Substitutions in a minibinder against a bacterial cupin domain

The surface that the binder covered was a patch of strands and loops on a bacterial cupin domain-containing protein, with nonpolar side chains and prolines lying alongside charged residues. The binder was an 82-residue helical minibinder. The structures and binding effects described here may be plausible, but all were computed and none was measured.

Target sequence: MQFISLKDLREKELVPGFKVRFVHSDNMTLAYWTIKGNSSLPGHSHLHEQVVNIIEGEFELTIDGEVRILKGGEVAVIPPHVTHSGRSVTDCSIIDVFYPIREDYL

Starting binder sequence: SEQVEKYRNWVKFMLINIYGVDIKKVKRLLKAASEEAYKEIYKILVKIHKTEKDPEKKRHAAMLMEAAKELIEAAKRNAASQ

Predicted starting complex, target first:
């Protein structure tokens, strides 16, 4: 499967306020988030490297205790096993890239 | 139903990513989707709730216990309609 339209993908709400569509390649998982403002995700970590791309909105991201509010065009790289959490200040559109594939999302 | 799907997604995400429950165990229980499997998930959440010291994670565990109860009841209704 090489050509995908996001509108054809099923959207699901993983935690309150965090809706997502997934694209899985052989080696990576991309998560296309639509997040309602003032939604939060508790601290957690995983073996996957994660690249957080803020497309629209303001998202407060905490990585290993360092807090930043990111906005459109800003990117964060979260190394494997590093604890992170997040809170949307506004409605957000975010693309996460994970390597390797997130088997827990399959 | 859509509500059952949301609760299943929420339970899966939290157990694996927030509480660190074994991925294979969580996937097996959710795949079974039985009254018995959801009762096991409920027991896991009760144990998490009792031992969790982070207030936010403890509060989420309580909310997930209620979601698990709804999954149990949904499984009962589905079995009854078979």
């Amino acid at each position: 499967m090489q050509f995908i339209s996001l509108k054809d993908l099923r959207e699901k709400e993983l935690v309150p306020g965090f809706k997502v569509r997934f694209v899985h390649s052989d080696n990576m998982t991309l998560a296309y988030w639509t997040i309602k403002g003032n939604s939060s995700l508790p601290g957690h970590s995983h073996l996957h490297e994660q690249v957080v791309n803020i497309i629209e909105g303001e998202f407060e991201l905490t990585i290993d205790g360092e807090v930043r509010i990111l906005k459109g065009g800003e990117v964060a790289v979260i190394p494997p096993h590093v604890t992170h959490s997040g809170r949307s200040v506004t409605d957000c559109s975010i693309i996460d890239v994970f390597y390797p594939i997130r088997e827990d999302y399959l | 139903s859509e509500q059952v799907e949301k609760y299943r997604n929420w339970v899966k995400f939290m157990l694996i990513n927030i509480y660190g429950v074994d991925i294979k165990k969580v996937k097996r229980l959710l795949k079974a989707a039985s009254e018995e499997a959801y009762k096991e998930i409920y027991k896991i959440l009760v144990k998490i709730h009792k031992t969790e010291k982070d207030p936010e994670k403890k509060r989420h565990a309580a909310m997930l216990m209620e979601a698990a109860k709804e999954l149990i009841e949904a499984a009962k209704r589905n079995a009854a309609s078979q």

Three stretches of the target made up the patch: Arg10 to Pro16, Ser40 to His44, and the acidic loop from Arg102 to Leu106. The binder's first helix reached all three, its second met the acidic loop, and its fourth lay against the target's Pro42. In each round, a script made one or more substitutions in the running best, which at first was the starting design.

Round 1. Ile16His came out, by prediction, probably indistinguishable from the running best. In the binder's first helix, histidine rested against the target's Asp104 much as isoleucine had. Nearby, the binder's Ile23 gained contact with that aspartate, while its Asn17 lost a hydrogen bond to it. The more polar side chain brought no apparent benefit, and the starting design stayed.

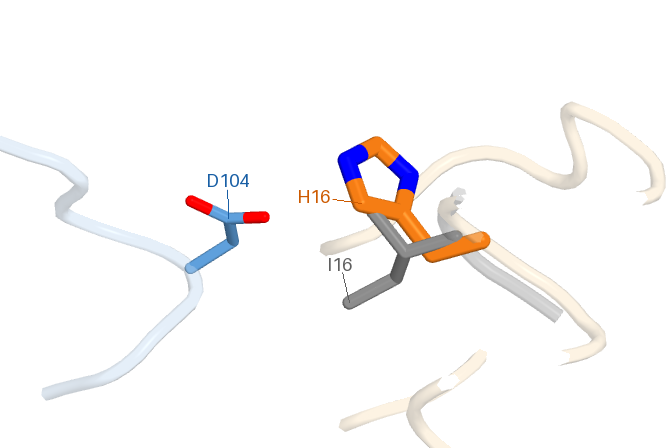
Ile16His beside the target's Asp104, with the old side chain in gray, the new one in orange and the target in blue. Here and below, any dashes link polar atoms that lie close in one sampled model; only those that persist from model to model count as bonds in the text.

Round 2. With His60Leu, the binder was predicted to hold the target more firmly. Both side chains, on the fourth helix, lay against the target's Pro42, so the partner had not changed. A proline ring offers a hydrocarbon surface, and leucine plausibly covered it without the cost of burying histidine's polar nitrogens. Leu60 was carried forward.

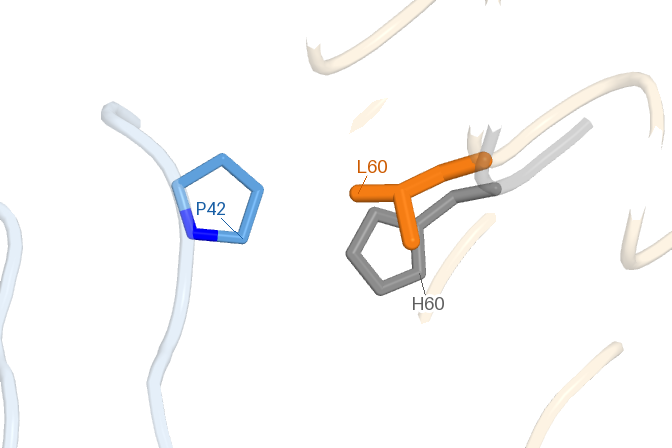
His60Leu with the target's Pro42.

Round 3. For this binder, Lys12Ala was computed to be binding-neutral. The lysine, on the first helix, had only grazed the target's Asp104 and Leu106 in this model, and alanine made no lasting contact. A positive charge near an acidic loop can look useful, but this one seemed to contribute little. The running best kept its lysine.

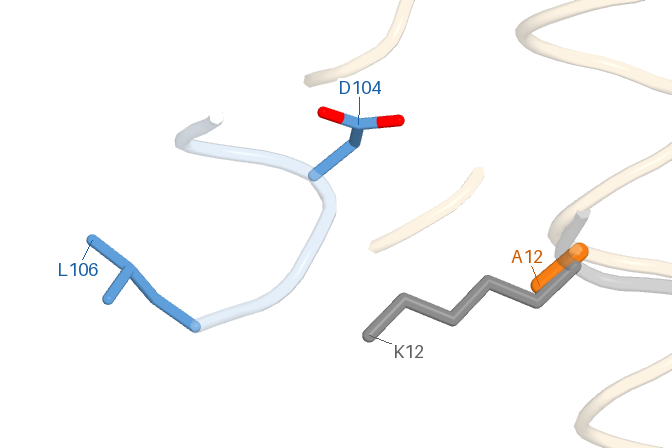
Lys12Ala with the target's Asp104 and Leu106.

Round 4. Ile18Met was predicted to bind far more loosely than the running best. Isoleucine, in the first helix, had touched the target's Pro42 and His44, whereas methionine reached only Pro42. The binder's Lys57 also lost contact with that proline, and new contacts from its Lys6 and Lys12 did not compensate. The longer, more flexible chain may have disturbed the fit around the proline, and it was dropped.

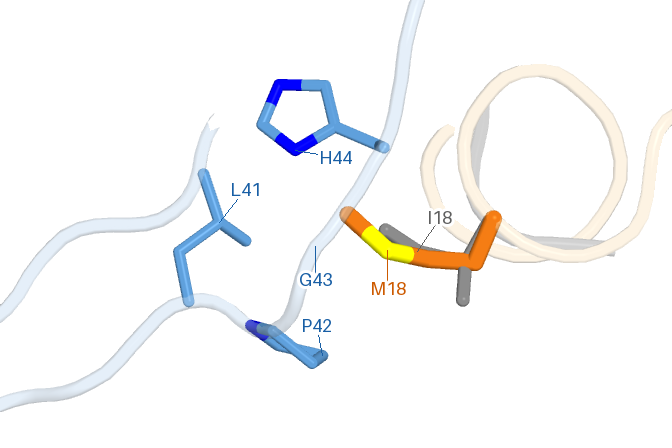
Ile18Met with the target's Leu41, Pro42, Gly43 and His44.

Round 5. With Lys6Arg + Ile23Met, the modelled binder held the target more firmly. In the first helix, Lys6 had formed a salt bridge with the target's Glu13, and arginine instead simply lay against that residue. In the second helix, methionine kept isoleucine's contact with the target's Asp104 and extended it to Glu103. Broader coverage of the acidic loop may have helped, but neither substitution could be credited alone. Both entered the running best.

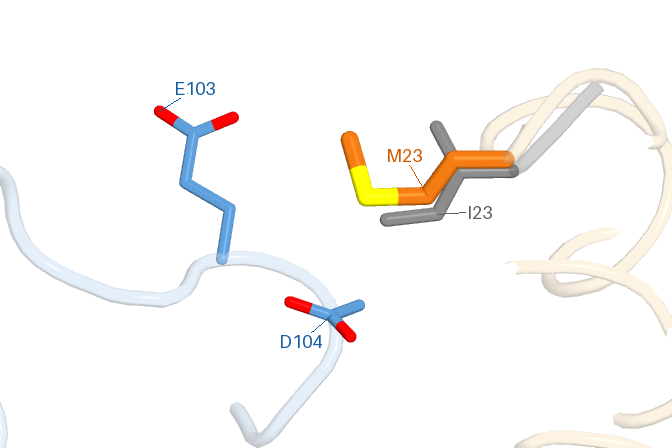
Ile23Met with the target's Glu103 and Asp104.

Round 6. Lys57Gln greatly hindered predicted binding. From the fourth helix, lysine had laid its chain along the target's Pro42 and donated a hydrogen bond to the backbone of Gly43. Glutamine merely brushed the proline and made no such bond, and the binder's Glu56 lost its own contact with Pro42. Lysine's hydrocarbon stem and amino tip seemed to do complementary jobs, and it was retained.

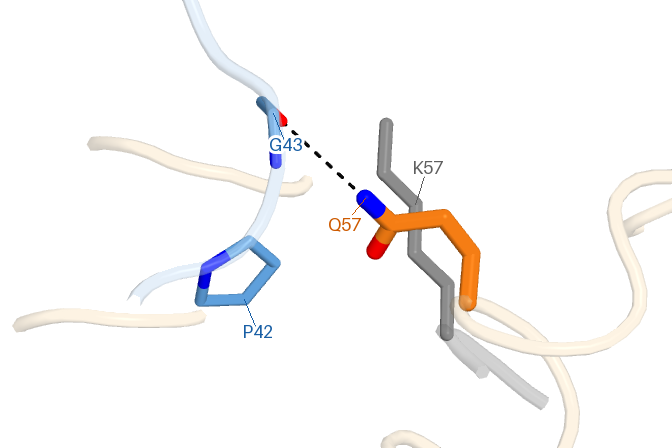
Lys57Gln with the target's Pro42 and Gly43.

Round 7. The prediction for Trp10Asp was far looser binding than the running best. Tryptophan, in the first helix, had covered the target's Val15 and Pro16, while its backbone hydrogen-bonded to that of the target's Leu14. With aspartate, the complex could not be modelled with confidence, so there were no new contacts to interpret. Aspartate is a poor helix former, and its charge may have been unwelcome near nonpolar residues and the target's Glu13. It was discarded.

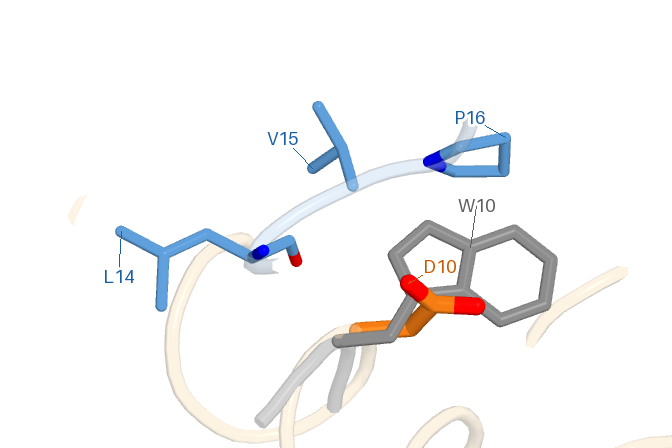
Trp10Asp with the target's Leu14, Val15 and Pro16.

Round 8. With Ile18Tyr, the binder was expected to hold the target much less firmly. Tyrosine touched the target's Pro42 and Gly43, where isoleucine had touched Pro42 and His44. The binder's Phe13, Met14 and Asn17 gained contacts on that loop, but its Glu56 and Lys57 lost Pro42, and its Lys27 lost the target's Asp104. The bulky ring may have crowded out the fourth helix, and Ile18 stayed.

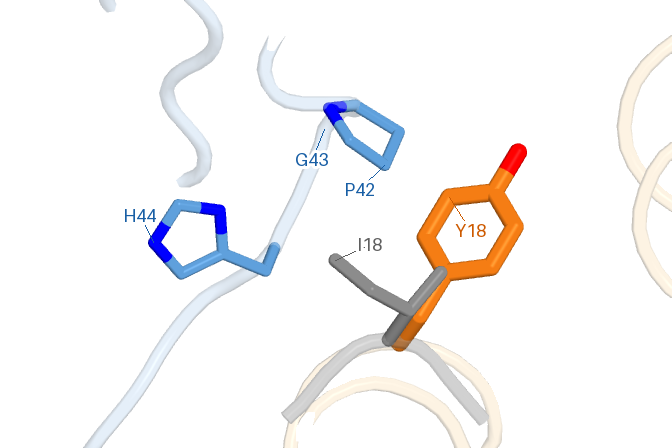
Ile18Tyr with the target's Pro42, Gly43 and His44.

Round 9. For this binder, Lys57Arg hindered binding in the calculation. Arginine only skimmed the target's Gly43, giving up both lysine's hydrogen bond there and its contact with Pro42. The binder's Glu56 again came off the proline. Since the positive charge was preserved, the length of the side chain and the shape of its tip probably mattered too. The running best was unchanged.

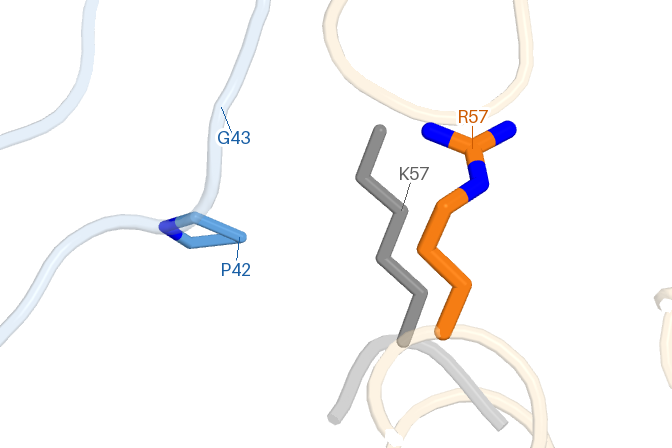
Lys57Arg with the target's Pro42 and Gly43.

Round 10. Ile18Val was modelled as about level with the running best. Valine kept the target's Pro42 and lost His44, which the binder's Phe13 and Asn17 picked up. The binder's Met14 gained Pro42 and its Glu56 lost it, among other shifts, but its Lys57 stayed in contact, as it had not with methionine or tyrosine. This suggested that a compact, beta-branched side chain mattered more than touching His44. Valine offered no gain and was not adopted.

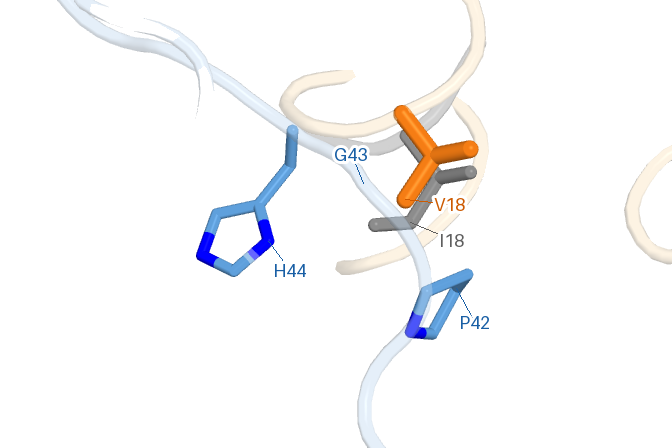
Ile18Val with the target's Pro42, Gly43 and His44.

Round 11. With Lys57Asn, the binder's predicted hold on the target was less firm. Asparagine made only glancing contact with the target's Pro42 and appeared too short to replace lysine's bond to Gly43. The binder's Glu56 and Leu60 both lost the proline, and its Lys27 lost the target's Asp104. The contacts did not explain why this cost less than glutamine had. Lysine remained.

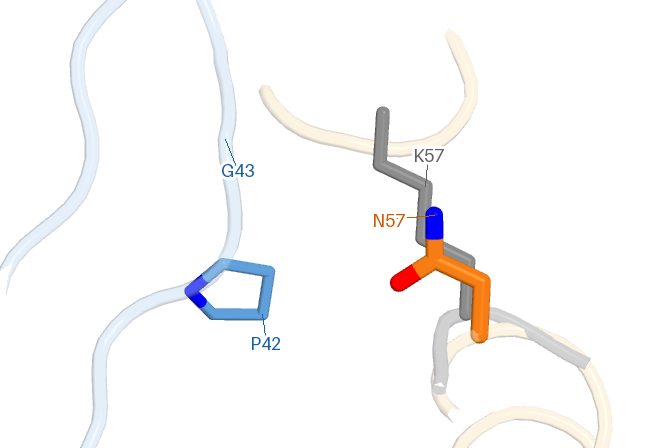
Lys57Asn with the target's Pro42 and Gly43.

Round 12. Asn9Arg + Lys12Met was binding-neutral by prediction. In the first helix, Arg9 preserved asparagine's contact with the target's Leu14 and its hydrogen bond to the backbone of Glu13. It also reached the target's Lys12, but brought a like charge close to the target's Arg10. Methionine lost the bonds that the binder's Lys12 made in this model to the backbone of the target's Asp104 and Leu106, and the binder's Arg6 slipped off Glu13. Gains and losses may have cancelled, and the pair was left behind.

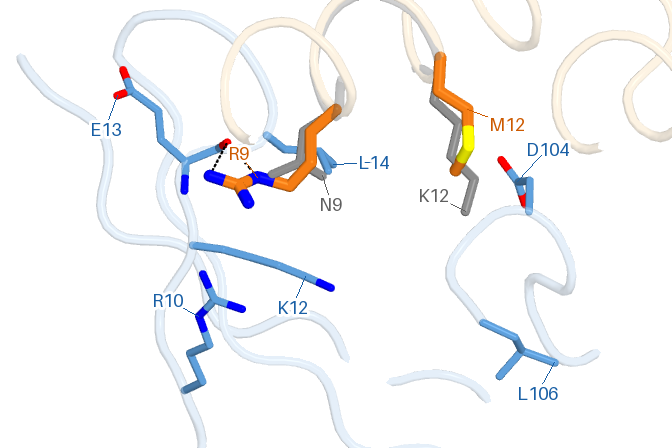
Asn9Arg + Lys12Met with the target's Arg10, Lys12, Glu13, Leu14, Asp104 and Leu106.

Round 13. Glu56Leu came out as probably tighter than the running best in the prediction. On the fourth helix, glutamate had touched only the target's Pro42, while leucine covered Ser40 as well. Elsewhere, the binder's Arg6 gained a salt bridge with the target's Glu13, and its Trp10 lost the target's Val15. As at position 60, a nonpolar side chain seemed a better neighbour for the proline. Leu56 was carried forward.

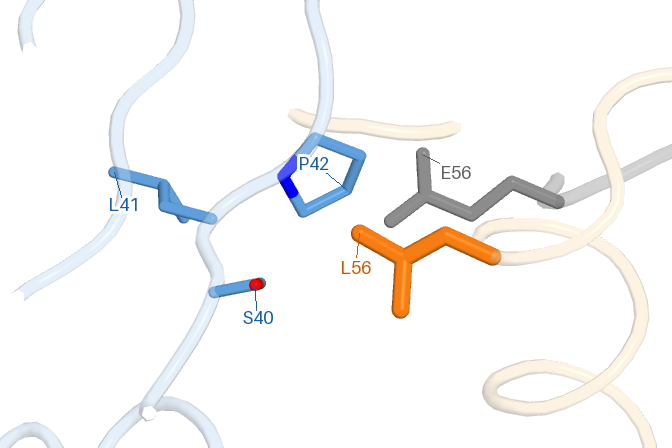
Glu56Leu with the target's Ser40, Leu41 and Pro42.

Round 14. With Asn17Pro, the computed binder held the target less firmly. Asparagine, in the first helix, had hydrogen-bonded to the target's Arg102 and Asp104, which proline only brushed. The binder's Phe13 also lost the target's Val15 and Leu41, and its Lys12 lost a backbone bond to Asp104. Proline lacks both a polar side chain and a backbone NH, so it may have distorted the helix as well as removing those bonds. It was not kept.

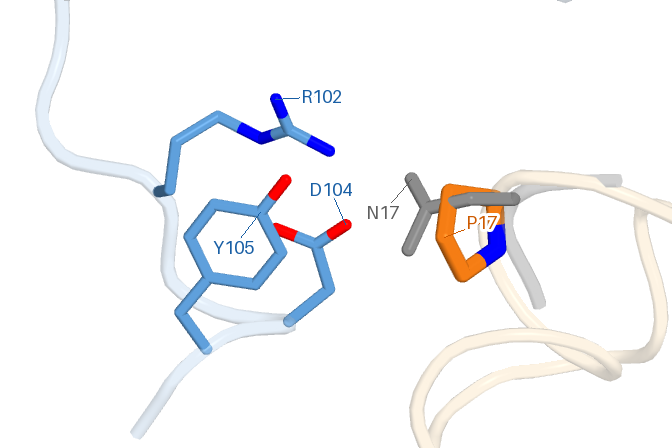
Asn17Pro with the target's Arg102, Asp104 and Tyr105.

Round 15. For this binder, Trp10Gln was predicted to be binding-neutral. Tryptophan had by now spanned the target's Glu13, Leu14 and Pro16, while glutamine touched only Leu14, and the binder's Arg6 lost its salt bridge. The contacts did not explain why these losses cost so little. The ring was apparently dispensable here, which pointed to aspartate's charge or poor helix-forming tendency as the earlier problem. Trp10 stayed in the running best.

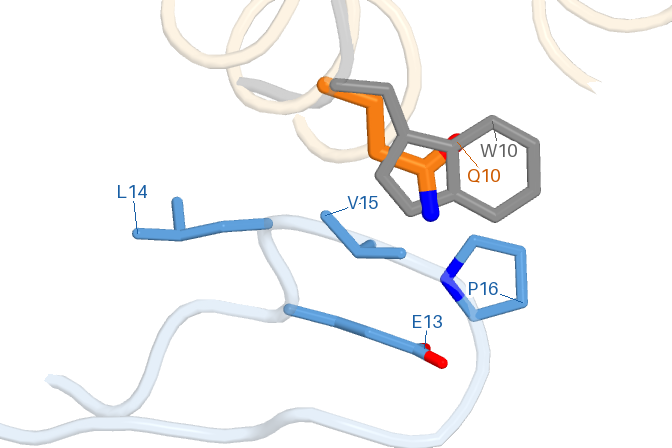
Trp10Gln with the target's Glu13, Leu14, Val15 and Pro16.

Round 16. Met23Leu + Leu56Gly was computed to be looser than the running best. Leu23 touched the target's Asp104 as methionine had, although the binder's Lys27 lost that contact. Gly56 gave up leucine's coverage of the target's Ser40 and Pro42 altogether. Glycine has no side chain and tends to loosen a helix, making it the likelier cause, but the two effects were not separated. Neither substitution was kept.

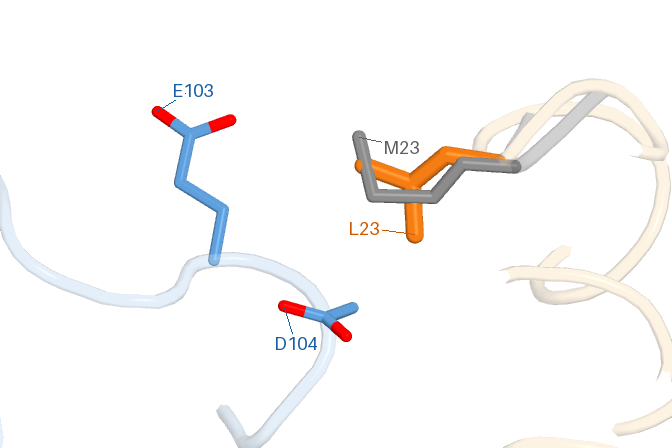
Met23Leu with the target's Glu103 and Asp104.

Round 17. With Lys57Glu, the binder was predicted to hold the target far less firmly. Glutamate still lay against the target's Pro42, but its carboxylate could not donate a hydrogen bond to the backbone of Gly43. A new bond from the binder's Trp10 to the backbone of the target's Glu13 did not make up for it. Every replacement for Lys57 had lost the Gly43 bond, which suggested that this bond mattered. Lysine stayed.

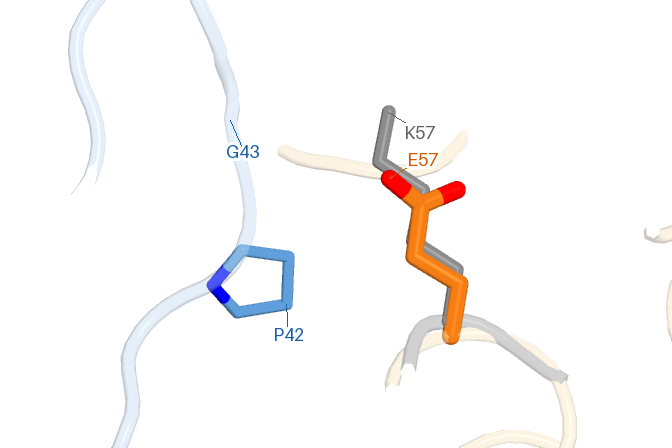
Lys57Glu with the target's Pro42 and Gly43.

Round 18. Leu56Gln + Leu60Tyr hindered modelled binding. Gln56 kept the target's Pro42 and hydrogen-bonded to Ser40. Tyr60 kept leucine's contacts with the target's Pro16 and Pro42 and bonded to the backbone of Ser40. Meanwhile, the binder's Trp10 regained the target's Val15, and its Asn9 and Lys12 lost contacts. The new hydrogen bonds may not have repaid the cost of taking polar groups out of water, though neither substitution could be singled out. Both leucines remained.

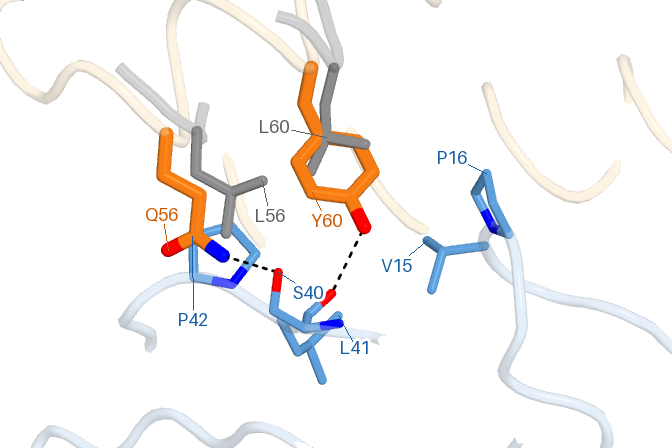
Leu56Gln + Leu60Tyr with the target's Val15, Pro16, Ser40, Leu41 and Pro42.

Round 19. The prediction put Arg6Gln + Lys57Glu on the looser side of the running best. Gln6 gave up arginine's salt bridge and only grazed the target's Glu13. Glu57 again touched the target's Pro42 without bonding to Gly43, and the binder's Lys12 lost its bond to the backbone of the target's Asp104. The penalty was smaller than for Lys57Glu alone, for reasons the contacts did not reveal. The pair was dropped.

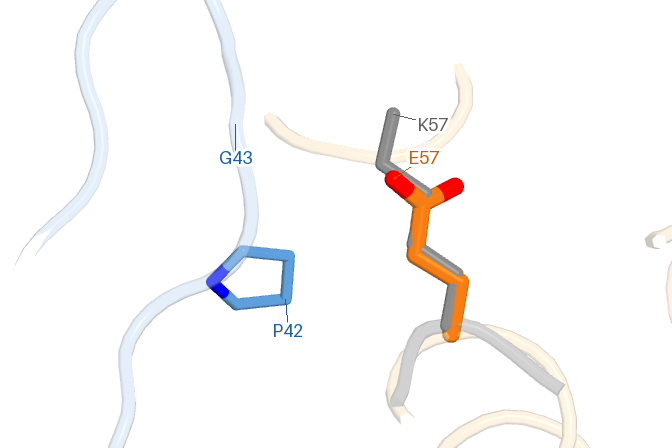
Lys57Glu with the target's Pro42 and Gly43.

The best design overall was the one from round 13, carrying Lys6Arg + Ile23Met + Glu56Leu + His60Leu. It was predicted to bind far better than the starting design, and its interface was modelled with confidence.

Final binder sequence: SEQVERYRNWVKFMLINIYGVDMKKVKRLLKAASEEAYKEIYKILVKIHKTEKDPLKKRLAAMLMEAAKELIEAAKRNAASQ

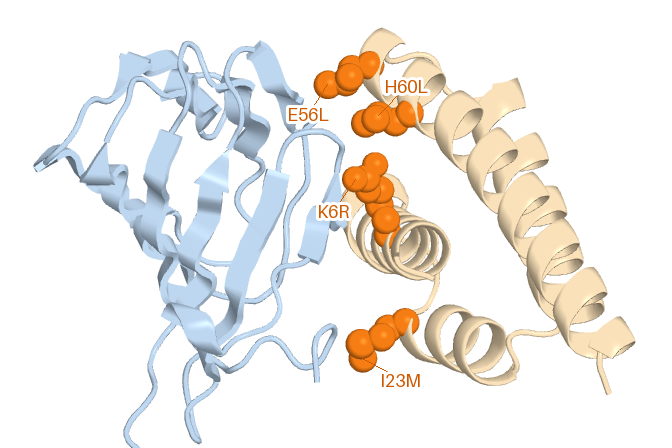
The whole final complex, with the target in pale blue, the binder in pale orange and the side chains that differ from the start as orange spheres.

So what did this target want from a binder? Above all, the predictions favored a close, largely nonpolar fit around the target's Pro42. That meant leucines at binder positions 56 and 60, a compact isoleucine or valine at 18, and lysine at 57, lying along the proline and bonding to the backbone of the target's Gly43.

At the acidic loop, the predictions favored asparagine over proline at binder position 17, where it bonded to the target's Arg102 and Asp104. Arg6 and Met23 of the binder, facing the target's Glu13 and Asp104 respectively, were favored as a pair. The binder's Phe13 lay among the target's Leu14, Val15, Leu41 and Tyr105, but it was never varied, so its importance went untested. Binder positions 10, 12 and 16 each tolerated a quite different side chain.

The things to avoid, by these predictions, were long or bulky residues at binder position 18, aspartate at 10, proline at 17, and every replacement tried for Lys57, even arginine. Paired substitutions that traded the fourth helix's leucines for glycine or polar residues were also disfavored, even when they added hydrogen bonds.